# Substitutions in a minibinder against a Jatropha phytocyanin domain

The target was a phytocyanin domain-containing protein from Jatropha curcas, possibly a single domain of it.

Target sequence: MALQNTAALLIFTGITFCAASVSSKTVYTVGDSDGWHLNVDYDRWTADKHFFVGDILIFNYDQDYHNVLLVKNQNFLSCDGSSPNSSYASGHDSITLTSEGDFFFICGFPGHCEAGQKLFIQVEDAETVLPNSEPYPDEW

Starting binder: QLLQQRLLQQQQQITAEQLKEQIREFARAVARGRPGATFLNVDNVNFKGMTREDYVEILEMLEEAAETAGPKARSYIDFYRRRIRFRYRKAHAQ

In silico complex, binder last:
Amino acid sequence: MALQNTAALLIFTGITFCAASVSSKTVYTVGDSDGWHLNVDYDRWTADKHFFVGDILIFNYDQDYHNVLLVKNQNFLSCDGSSPNSSYASGHDSITLTSEGDFFFICGFPGHCEAGQKLFIQVEDAETVLPNSEPYPDEW
Amino acid sequence: QLLQQRLLQQQQQITAEQLKEQIREFARAVARGRPGATFLNVDNVNFKGMTREDYVEILEMLEEAAETAGPKARSYIDFYRRRIRFRYRKAHAQ
Repeated sequence: MALQNTAALLIFTGITFCAASVSSKTVYTVGDSDGWHLNVDYDRWTADKHFFVGDILIFNYDQDYHNVLLVKNQNFLSCDGSSPNSSYASGHDSITLTSEGDFFFICGFPGHCEAGQKLFIQVEDAETVLPNSEPYPDEW
Repeated sequence: QLLQQRLLQQQQQITAEQLKEQIREFARAVARGRPGATFLNVDNVNFKGMTREDYVEILEMLEEAAETAGPKARSYIDFYRRRIRFRYRKAHAQ
């Protein structure tokens, strides 16, 4: 029987397993218990999270007063919901992140995006992220 | 057809120096209280070809613009910093 070190095998499979477990789907409820609404700091909500292809965003809201519009970067800056890439209005939307890149969500109801109901996330492909890479300093 | 699209996309790539010029225009707009008057074309920047020195300078230019910015302008600056940092780091990941 091979006397292969189980700890060494776990370290190698652990690095590969960590990459594979990062490909596991994580489900995020946008805004946590606050949900999708004005008065929520979504930049702060995103700050401690890492989004990967395959992850799922859940938007919870009263559909009579809100919706979810996937928009381009310029439309996110201007809060222009007139030509969204995708539109959701069920009150409980489950959105799978299918590709890497920048993704921008706004509420299209008048005044809501301007009042902070907007979400900007950055999605990575787990196969391209190095698990032991040192972070760049924020001032870089 | 696909080749022509790739050639047109390559012709539209923005160098670090072109991005710095856009940031200078943006900083002037911020100083006038009009951060939305200009737009940084981050999507078309060649981050893979960007040196670390240029990257650091670009982030410093945005930080300097933030020193004169009100809350609305700060939101634009933070938006651009997040996108630039993400794309640079991804382009230089091993």

All structures and outcomes described here were computed, and none rests on a measured affinity.

## Helix 3 and the binder's C-terminus

The first variant carried R52M, at a position in the binder's helix 3 where Arg52 had no stable contact with the target. The prediction was reduced binding relative to the starting design, which remained the parent, meaning the best design so far. The variant could not be placed on the target with confidence, a result the contacts did not explain.

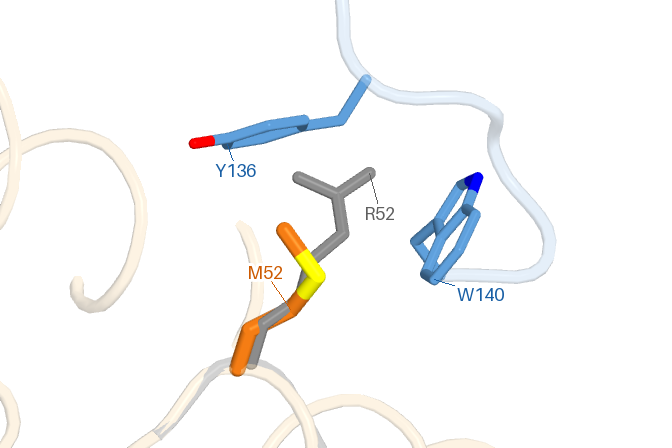
R52M laid onto the parent's pose near target Tyr136 and Trp140, with the old side chain gray, the new one orange and target residues blue. In every panel, a dashed line is a polar contact in that particular model; the text follows the consensus of the predictions, so the two can differ.

A93R replaced an alanine in the binder's C-terminal loop that made no lasting contact. According to the prediction, it made the binder better at holding the target, and the variant became the parent. Arg93 formed a salt bridge with target Glu124 and packed against Val129, while binder Lys90 gained packing against target Glu100. A long, positive side chain probably reached acidic surface that alanine could not.

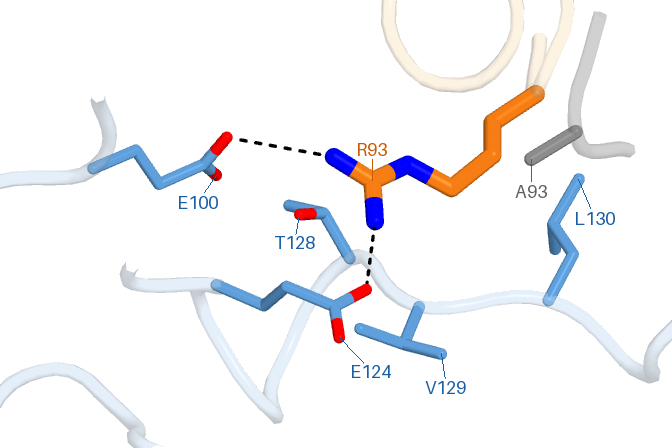
A93R with target Glu100, Glu124, Thr128, Val129 and Leu130.

## Helix 4 and the Phe39 loop

Y76V, R82L and R87S were made together in helix 4. Tyr76 had rested on target Leu77, and Arg87 had paired with target Asp102. Arg82 had formed a salt bridge with target Asp43, packed on Phe120 and made hydrogen bonds involving the backbone at Phe120 and Gln122. By the model's reckoning, the variant was a far weaker binder than the parent. No reliable pose emerged. Losing the arginines' charge pairs was a plausible cause, although no substitution could be blamed individually.

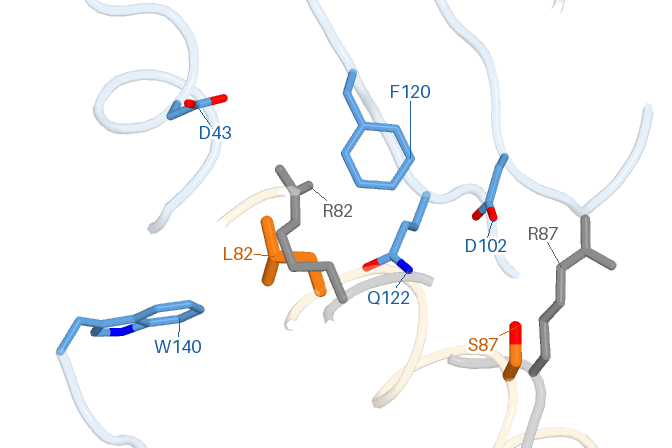
R82L and R87S with target Asp43, Asp102, Phe120 and Gln122.

The next variant combined F39Y, in a binder loop that touched target Gln74 and Leu77, with R87H, at the arginine paired with target Asp102. Against the parent, it lost heavily on predicted affinity, and its placement was uncertain. Histidine, shorter than arginine and mostly uncharged, would be a poor partner for the aspartate, but the added hydroxyl at position 39 might also have contributed.

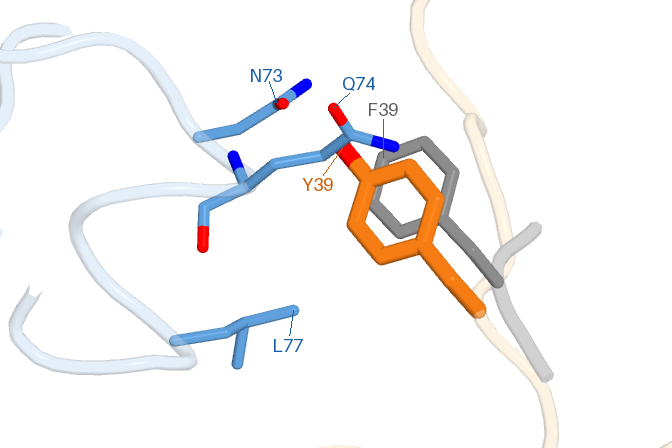
F39Y laid onto the parent's pose beside target Asn73, Gln74 and Leu77.

R6Q in helix 1 and D78E in helix 4 changed residues that had no persistent contact with the target. With both made, predicted affinity climbed, and this variant became the parent. Neither new side chain engaged the target, so the contacts offered no explanation. Glutamate favors helices more than aspartate does, which may have steadied helix 4, but the two substitutions were not separated.

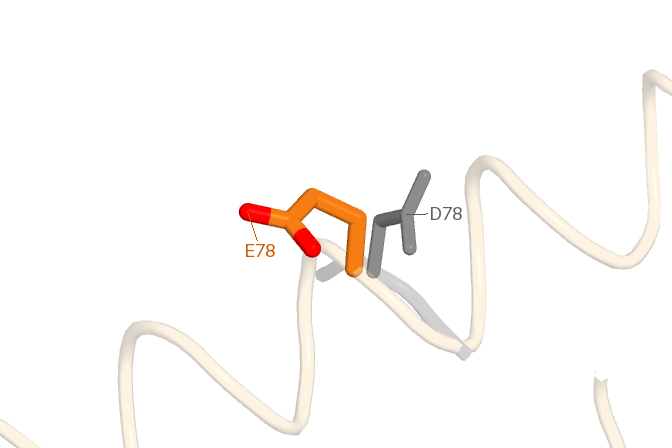
D78E, with no target residue close enough to be drawn.

Y55W was paired with F86H. In helix 3, Tyr55 had packed against and hydrogen-bonded to target Asp138; in helix 4, Phe86 had lain across target Gly101, Gln122, Val123 and Glu124. The model predicted greatly reduced binding and found no dependable pose. Tryptophan lacks tyrosine's hydroxyl, and histidine offers a smaller, more polar ring than phenylalanine, so either change could have been responsible.

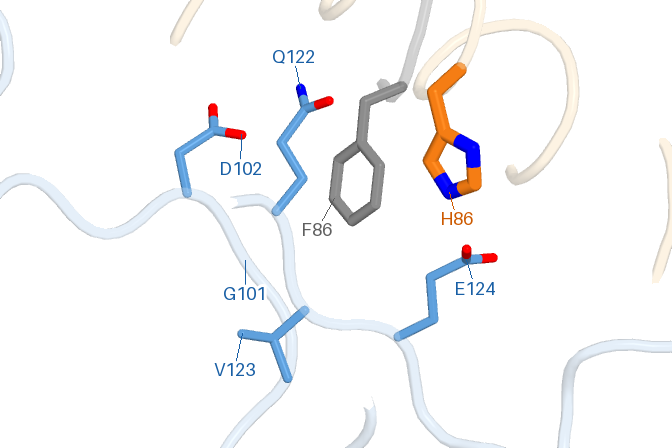
F86H laid onto the parent's pose with target Gly101, Asp102, Gln122, Val123 and Glu124.

F39Y was then made alone, at the ring that contacted target Gln74 and Leu77. According to the prediction, it left the binder worse at holding the target. Tyr39 gained a hydrogen bond to target Asn73 and still touched Gln74, but no longer packed on Leu77. The polar bond apparently did not repay the lost hydrophobic contact. The steeper fall seen earlier, in a different parent, suggested that R87H had added a cost of its own.

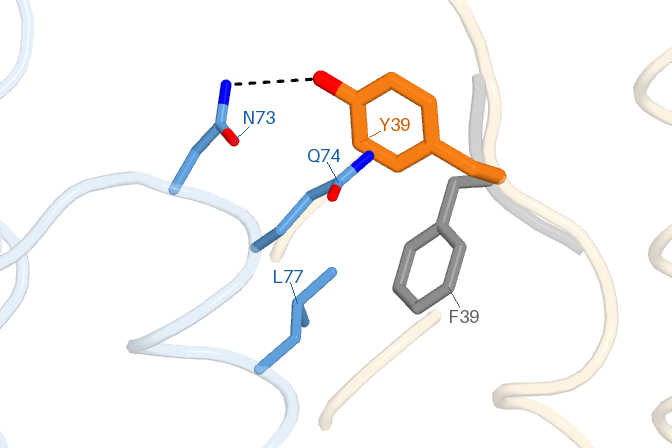
F39Y with target Asn73, Gln74 and Leu77.

## Helices 3 and 4 and the target's tail

Another variant joined Y55W, R81A and R83G. Tyr55 had hydrogen-bonded to target Asp138, and Arg81 had leaned on Trp140, both in the target's C-terminal tail. Arg83 had packed against target Asn73 and Phe120 and paired with Asp102. By the model's reckoning, this was a much weaker binder than the parent, with no trustworthy pose. Besides removing side-chain contacts, glycine may have loosened helix 4, though its effect could not be distinguished from the others.

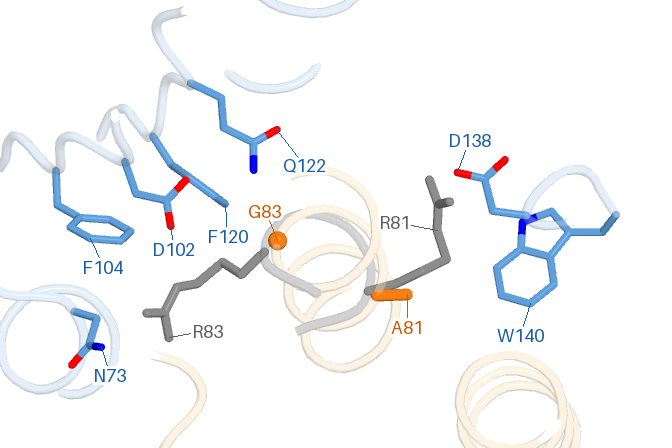
R83G and R81A laid onto the parent's pose with target Asn73, Asp102, Phe120, Asp138 and Trp140.

R85K shortened a helix 4 side chain that had packed against target Asp138 and formed a salt bridge with it. The variant roughly tied with the parent on predicted affinity and was not retained. Lys85 lay against target Tyr136 instead, and binder Ile77 picked up a contact with target Trp140. The salt bridge thus appeared dispensable, perhaps because the tail could settle in other ways.

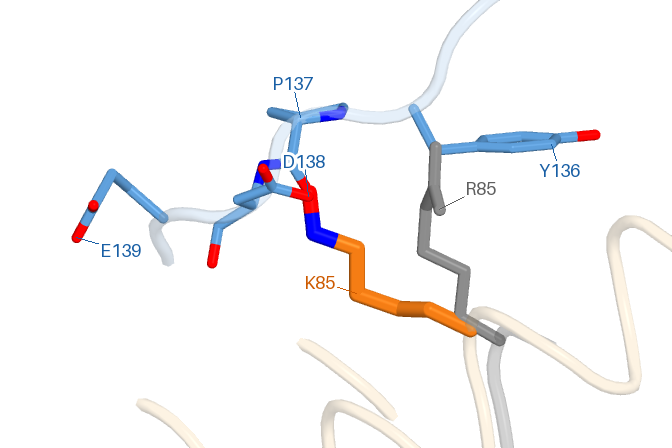
R85K with target Tyr136, Pro137, Asp138 and Glu139.

F86V, R87Q and R89L altered neighboring positions in helix 4. Phe86 had covered target Gly101 and Gln122 through Glu124, Arg87 had paired with Asp102, and Arg89 had only grazed Asp138. With these substitutions, predicted affinity fell sharply and the pose became uncertain. Valine could hardly cover the ring's footprint, and glutamine carries no charge, making those two the likelier causes.

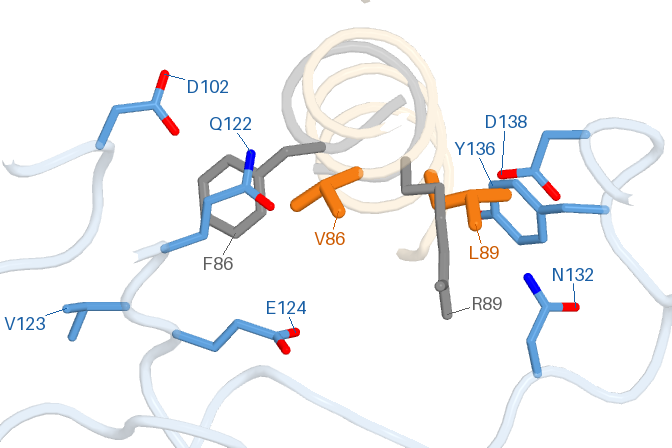
F86V and R89L laid onto the parent's pose with target Asp102, Gln122, Val123, Glu124, Tyr136 and Asp138.

L59Q placed an amide in helix 3, where Leu59 had packed against target Asp138. The predicted result was a large reduction in binding. Gln59 had no stable target contact, and binder Arg93 lost a hydrogen bond it had been making to target Thr128. That distant change suggested a wider disturbance, possibly because a polar side chain upset the packing of the binder's own helices.

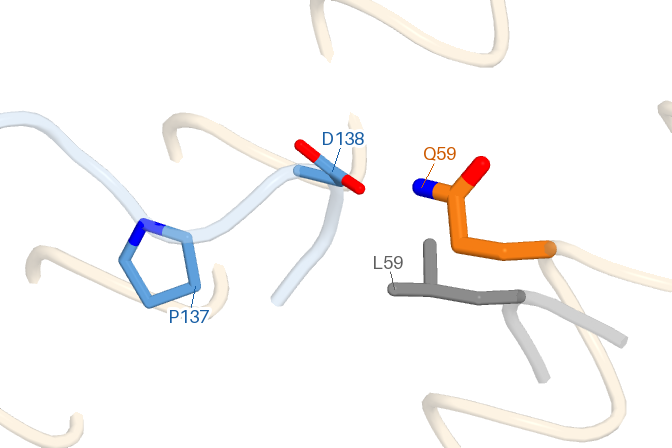
L59Q with target Pro137 and Asp138.

L59M, R83L and R85K followed together. Leu59 and Arg85 had both contacted target Asp138, while Arg83 had touched Asn73 and Phe120 and formed a salt bridge with Asp102. According to the prediction, the combination made the binder better at holding the target, and it became the parent. Leu83 packed against target Asn73 and Asp102, and binder Phe86 also reached Asp102. Neither Met59 nor Lys85 held a target contact.

R85K had been neutral alone, which pointed toward L59M or R83L without deciding between them. Leucine may have fitted well while Arg87 remained to pair with the aspartate. Because methionine also gave up the Asp138 contact, the earlier cost of glutamine at position 59 more likely reflected its polarity.

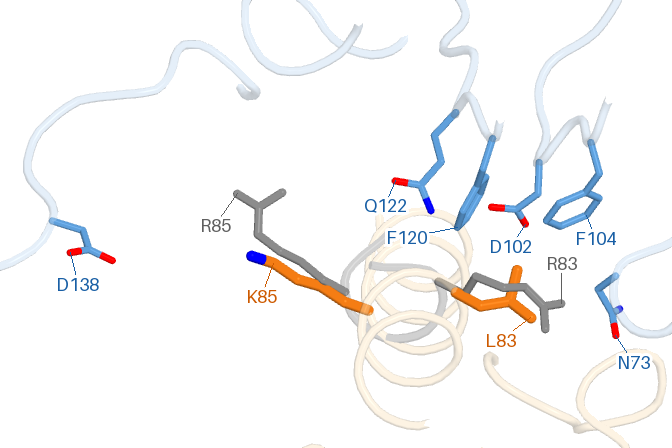
R83L and R85K with target Asn73, Asp102, Phe104, Phe120 and Asp138.

## The aromatic residues of helix 4 and their neighbors

L40N changed a binder loop residue with no regular target contact, and the accompanying F86L replaced the ring lying on target Gly101, Asp102, Gln122 and Glu124. By the model's reckoning, the variant bound far more weakly than the parent, and it could not be positioned confidently. Leucine kept the hydrophobicity but not the flat face, which may have mattered, although Asn40 might equally have disturbed its loop.

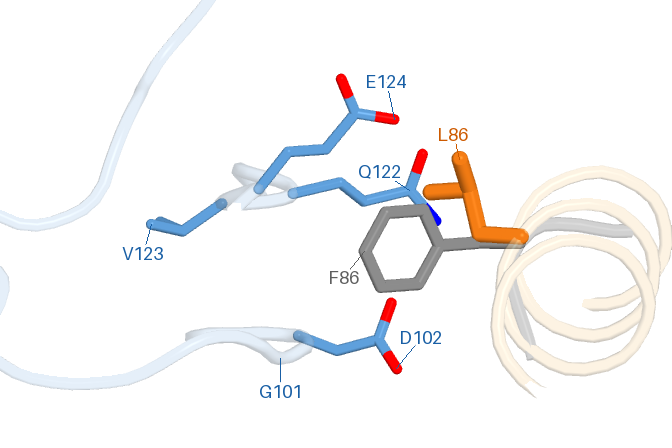
F86L laid onto the parent's pose with target Gly101, Asp102, Gln122, Val123 and Glu124.

Y88W enlarged a helix 4 residue that did not engage the target. The variant was about level with the parent in predicted affinity and was set aside. Trp88 likewise made no stable contact, and binder Leu83 lost its packing against target Asp102. The extra bulk was probably tolerated because it lay outside the interface.

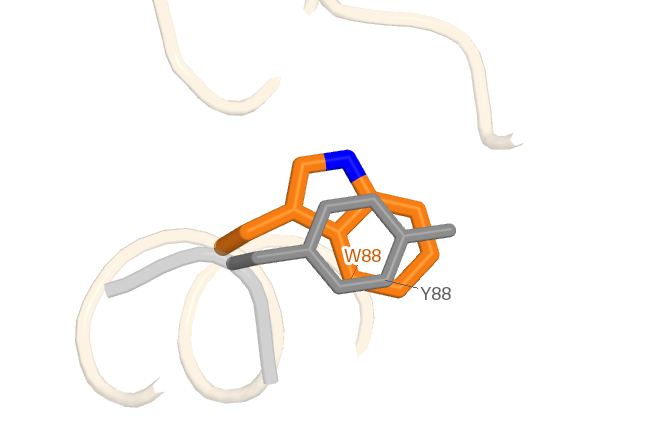
Y88W, with no target residue close enough to be drawn.

Y80N exchanged a ring that rested on target Leu77 for a small amide. With this substitution alone, predicted affinity dropped steeply. Asn80 made no lasting contact, and binder Phe39 also lost hold of Leu77. New packing by binder Leu83 on target Phe104 and Phe120, and by binder Phe86 on target Val123, did not compensate. Tyr80 therefore seemed central to the hydrophobic cover over Leu77.

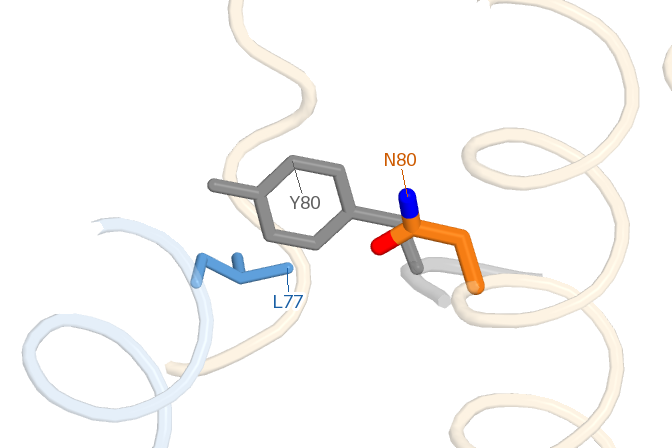
Y80N with target Leu77.

Y76V was combined with F86Y. Tyr76 had contacted target Leu77, and Phe86 had spanned target Gly101, Asp102, Gln122 and Glu124. The prediction was essentially unchanged binding, so the parent stood. Val76 still packed on Leu77. Tyr86 kept most of the ring's packing, apart from Glu124, and hydrogen-bonded to the backbone of Gly101 and Val123. Both replacements appeared tolerable, unless a gain at one offset a loss at the other. This also made the arginine substitutions the likelier cause of the earlier fall involving Y76V.

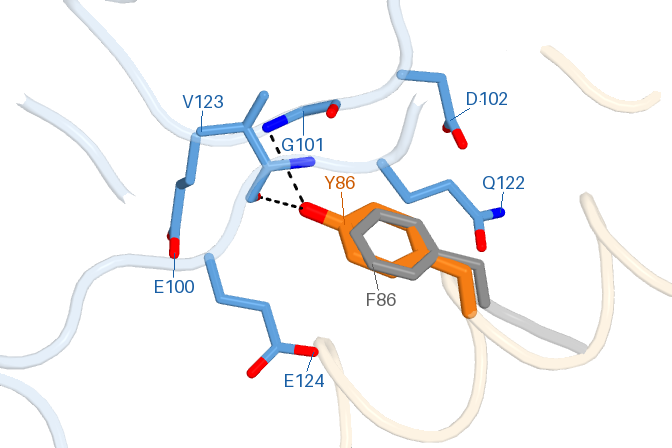
F86Y with target Gly101, Asp102, Gln122, Val123 and Glu124.

F39M, F79L and F86M made three aromatic residues aliphatic. Phe39 had touched target Leu77, Phe79 had nestled among target Asn73, Phe76, Leu77, Phe104 and Phe120, and Phe86 had covered the surface around Gly101 and Gln122. According to the prediction, the binder became much worse at holding the target, and no convincing pose was found. Hydrophobicity without the rings' shape seemed insufficient, though the share of each position was unknown.

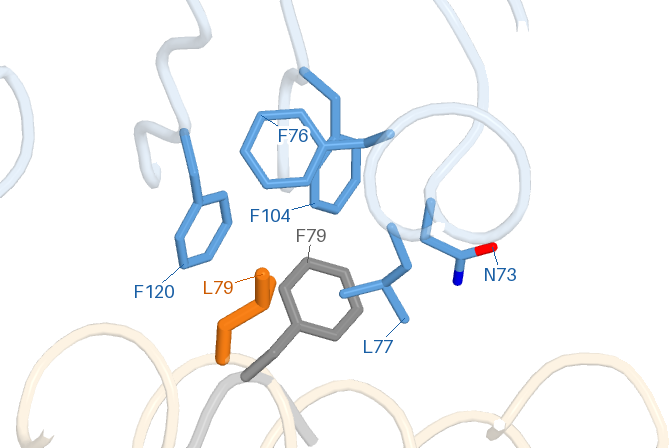
F79L with target Asn73, Phe76, Leu77, Phe104 and Phe120.

D43L, F86R and R87I were also made together. The binder's own Asp43, in a loop, had hydrogen-bonded to target Asn73; Phe86 had packed around target Gly101 and Gln122, and Arg87 had paired with target Asp102. By the model's reckoning, this variant was a far weaker binder than the parent, and its pose was unresolved. An arginine at position 86 apparently could not make up for the combined loss of the hydrogen bond, the ring and the neighboring salt bridge.

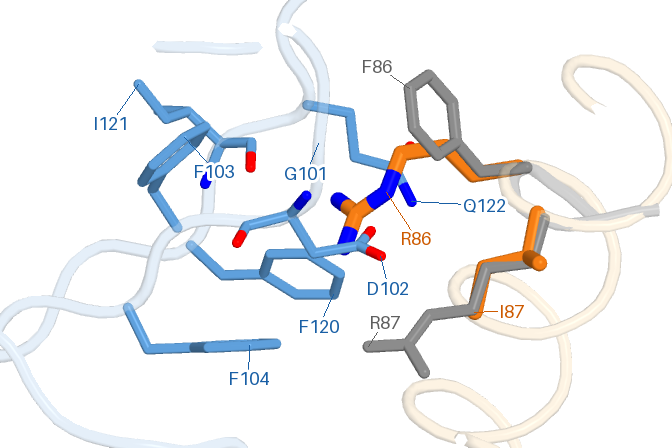
F86R and R87I laid onto the parent's pose with target Gly101, Asp102, Phe104, Phe120 and Gln122.

## What the target asks of a binder

The best design carried R6Q, L59M, D78E, R83L, R85K and A93R. It was predicted to bind far better than the starting design, with a confidently modelled interface.

Final binder: QLLQQQLLQQQQQITAEQLKEQIREFARAVARGRPGATFLNVDNVNFKGMTREDYVEIMEMLEEAAETAGPKARSYIEFYRRLIKFRYRKAHRQ

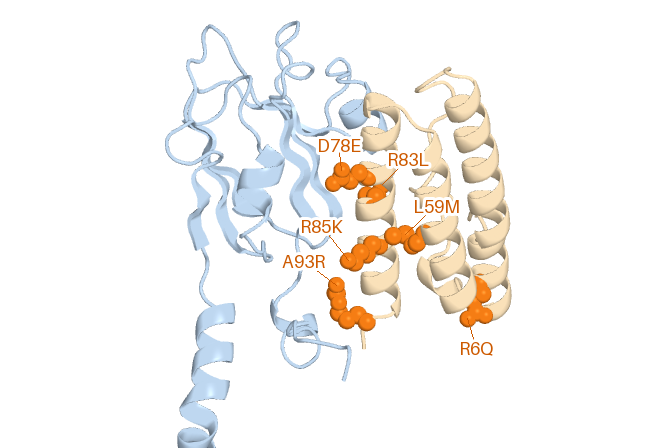
The final complex, with the target pale blue, the binder pale orange and side chains that differ from the start shown as orange spheres.

The predictions favored an interface carried mainly by helix 4, with hydrophobic side chains over target Leu77, Phe76, Phe104 and Phe120. Binder Phe79 sat among these residues, while Phe39 and Tyr80 covered Leu77, and single substitutions supported keeping both. Position 76 accepted valine and position 83 leucine, each in combination with other changes. At position 86, only phenylalanine or tyrosine appeared in variants that maintained predicted binding, suggesting a need for a flat, six-membered ring against target Gly101 and Gln122.

Around this center, the predictions favored long, positive side chains facing the target's acids. Binder Arg82 paired with target Asp43, Arg87 with Asp102, and Lys90 and Arg93 with Glu100, with Arg93 also reaching Thr128 and Val129. Only Arg93 was tested alone, but every variant lacking Arg82 or Arg87 fared much worse. Binder Asp43 supplied a hydrogen bond to target Asn73, whereas contacts with the target's tail around Asp138 and Trp140 appeared optional.

The predictions argued against a small polar residue at position 80, an added hydroxyl at 39, and stripping the ring from 86 or the charge from 82 and 87. They also favored keeping Arg52 and a hydrophobic residue at 59, although neither position held the target in the final complex.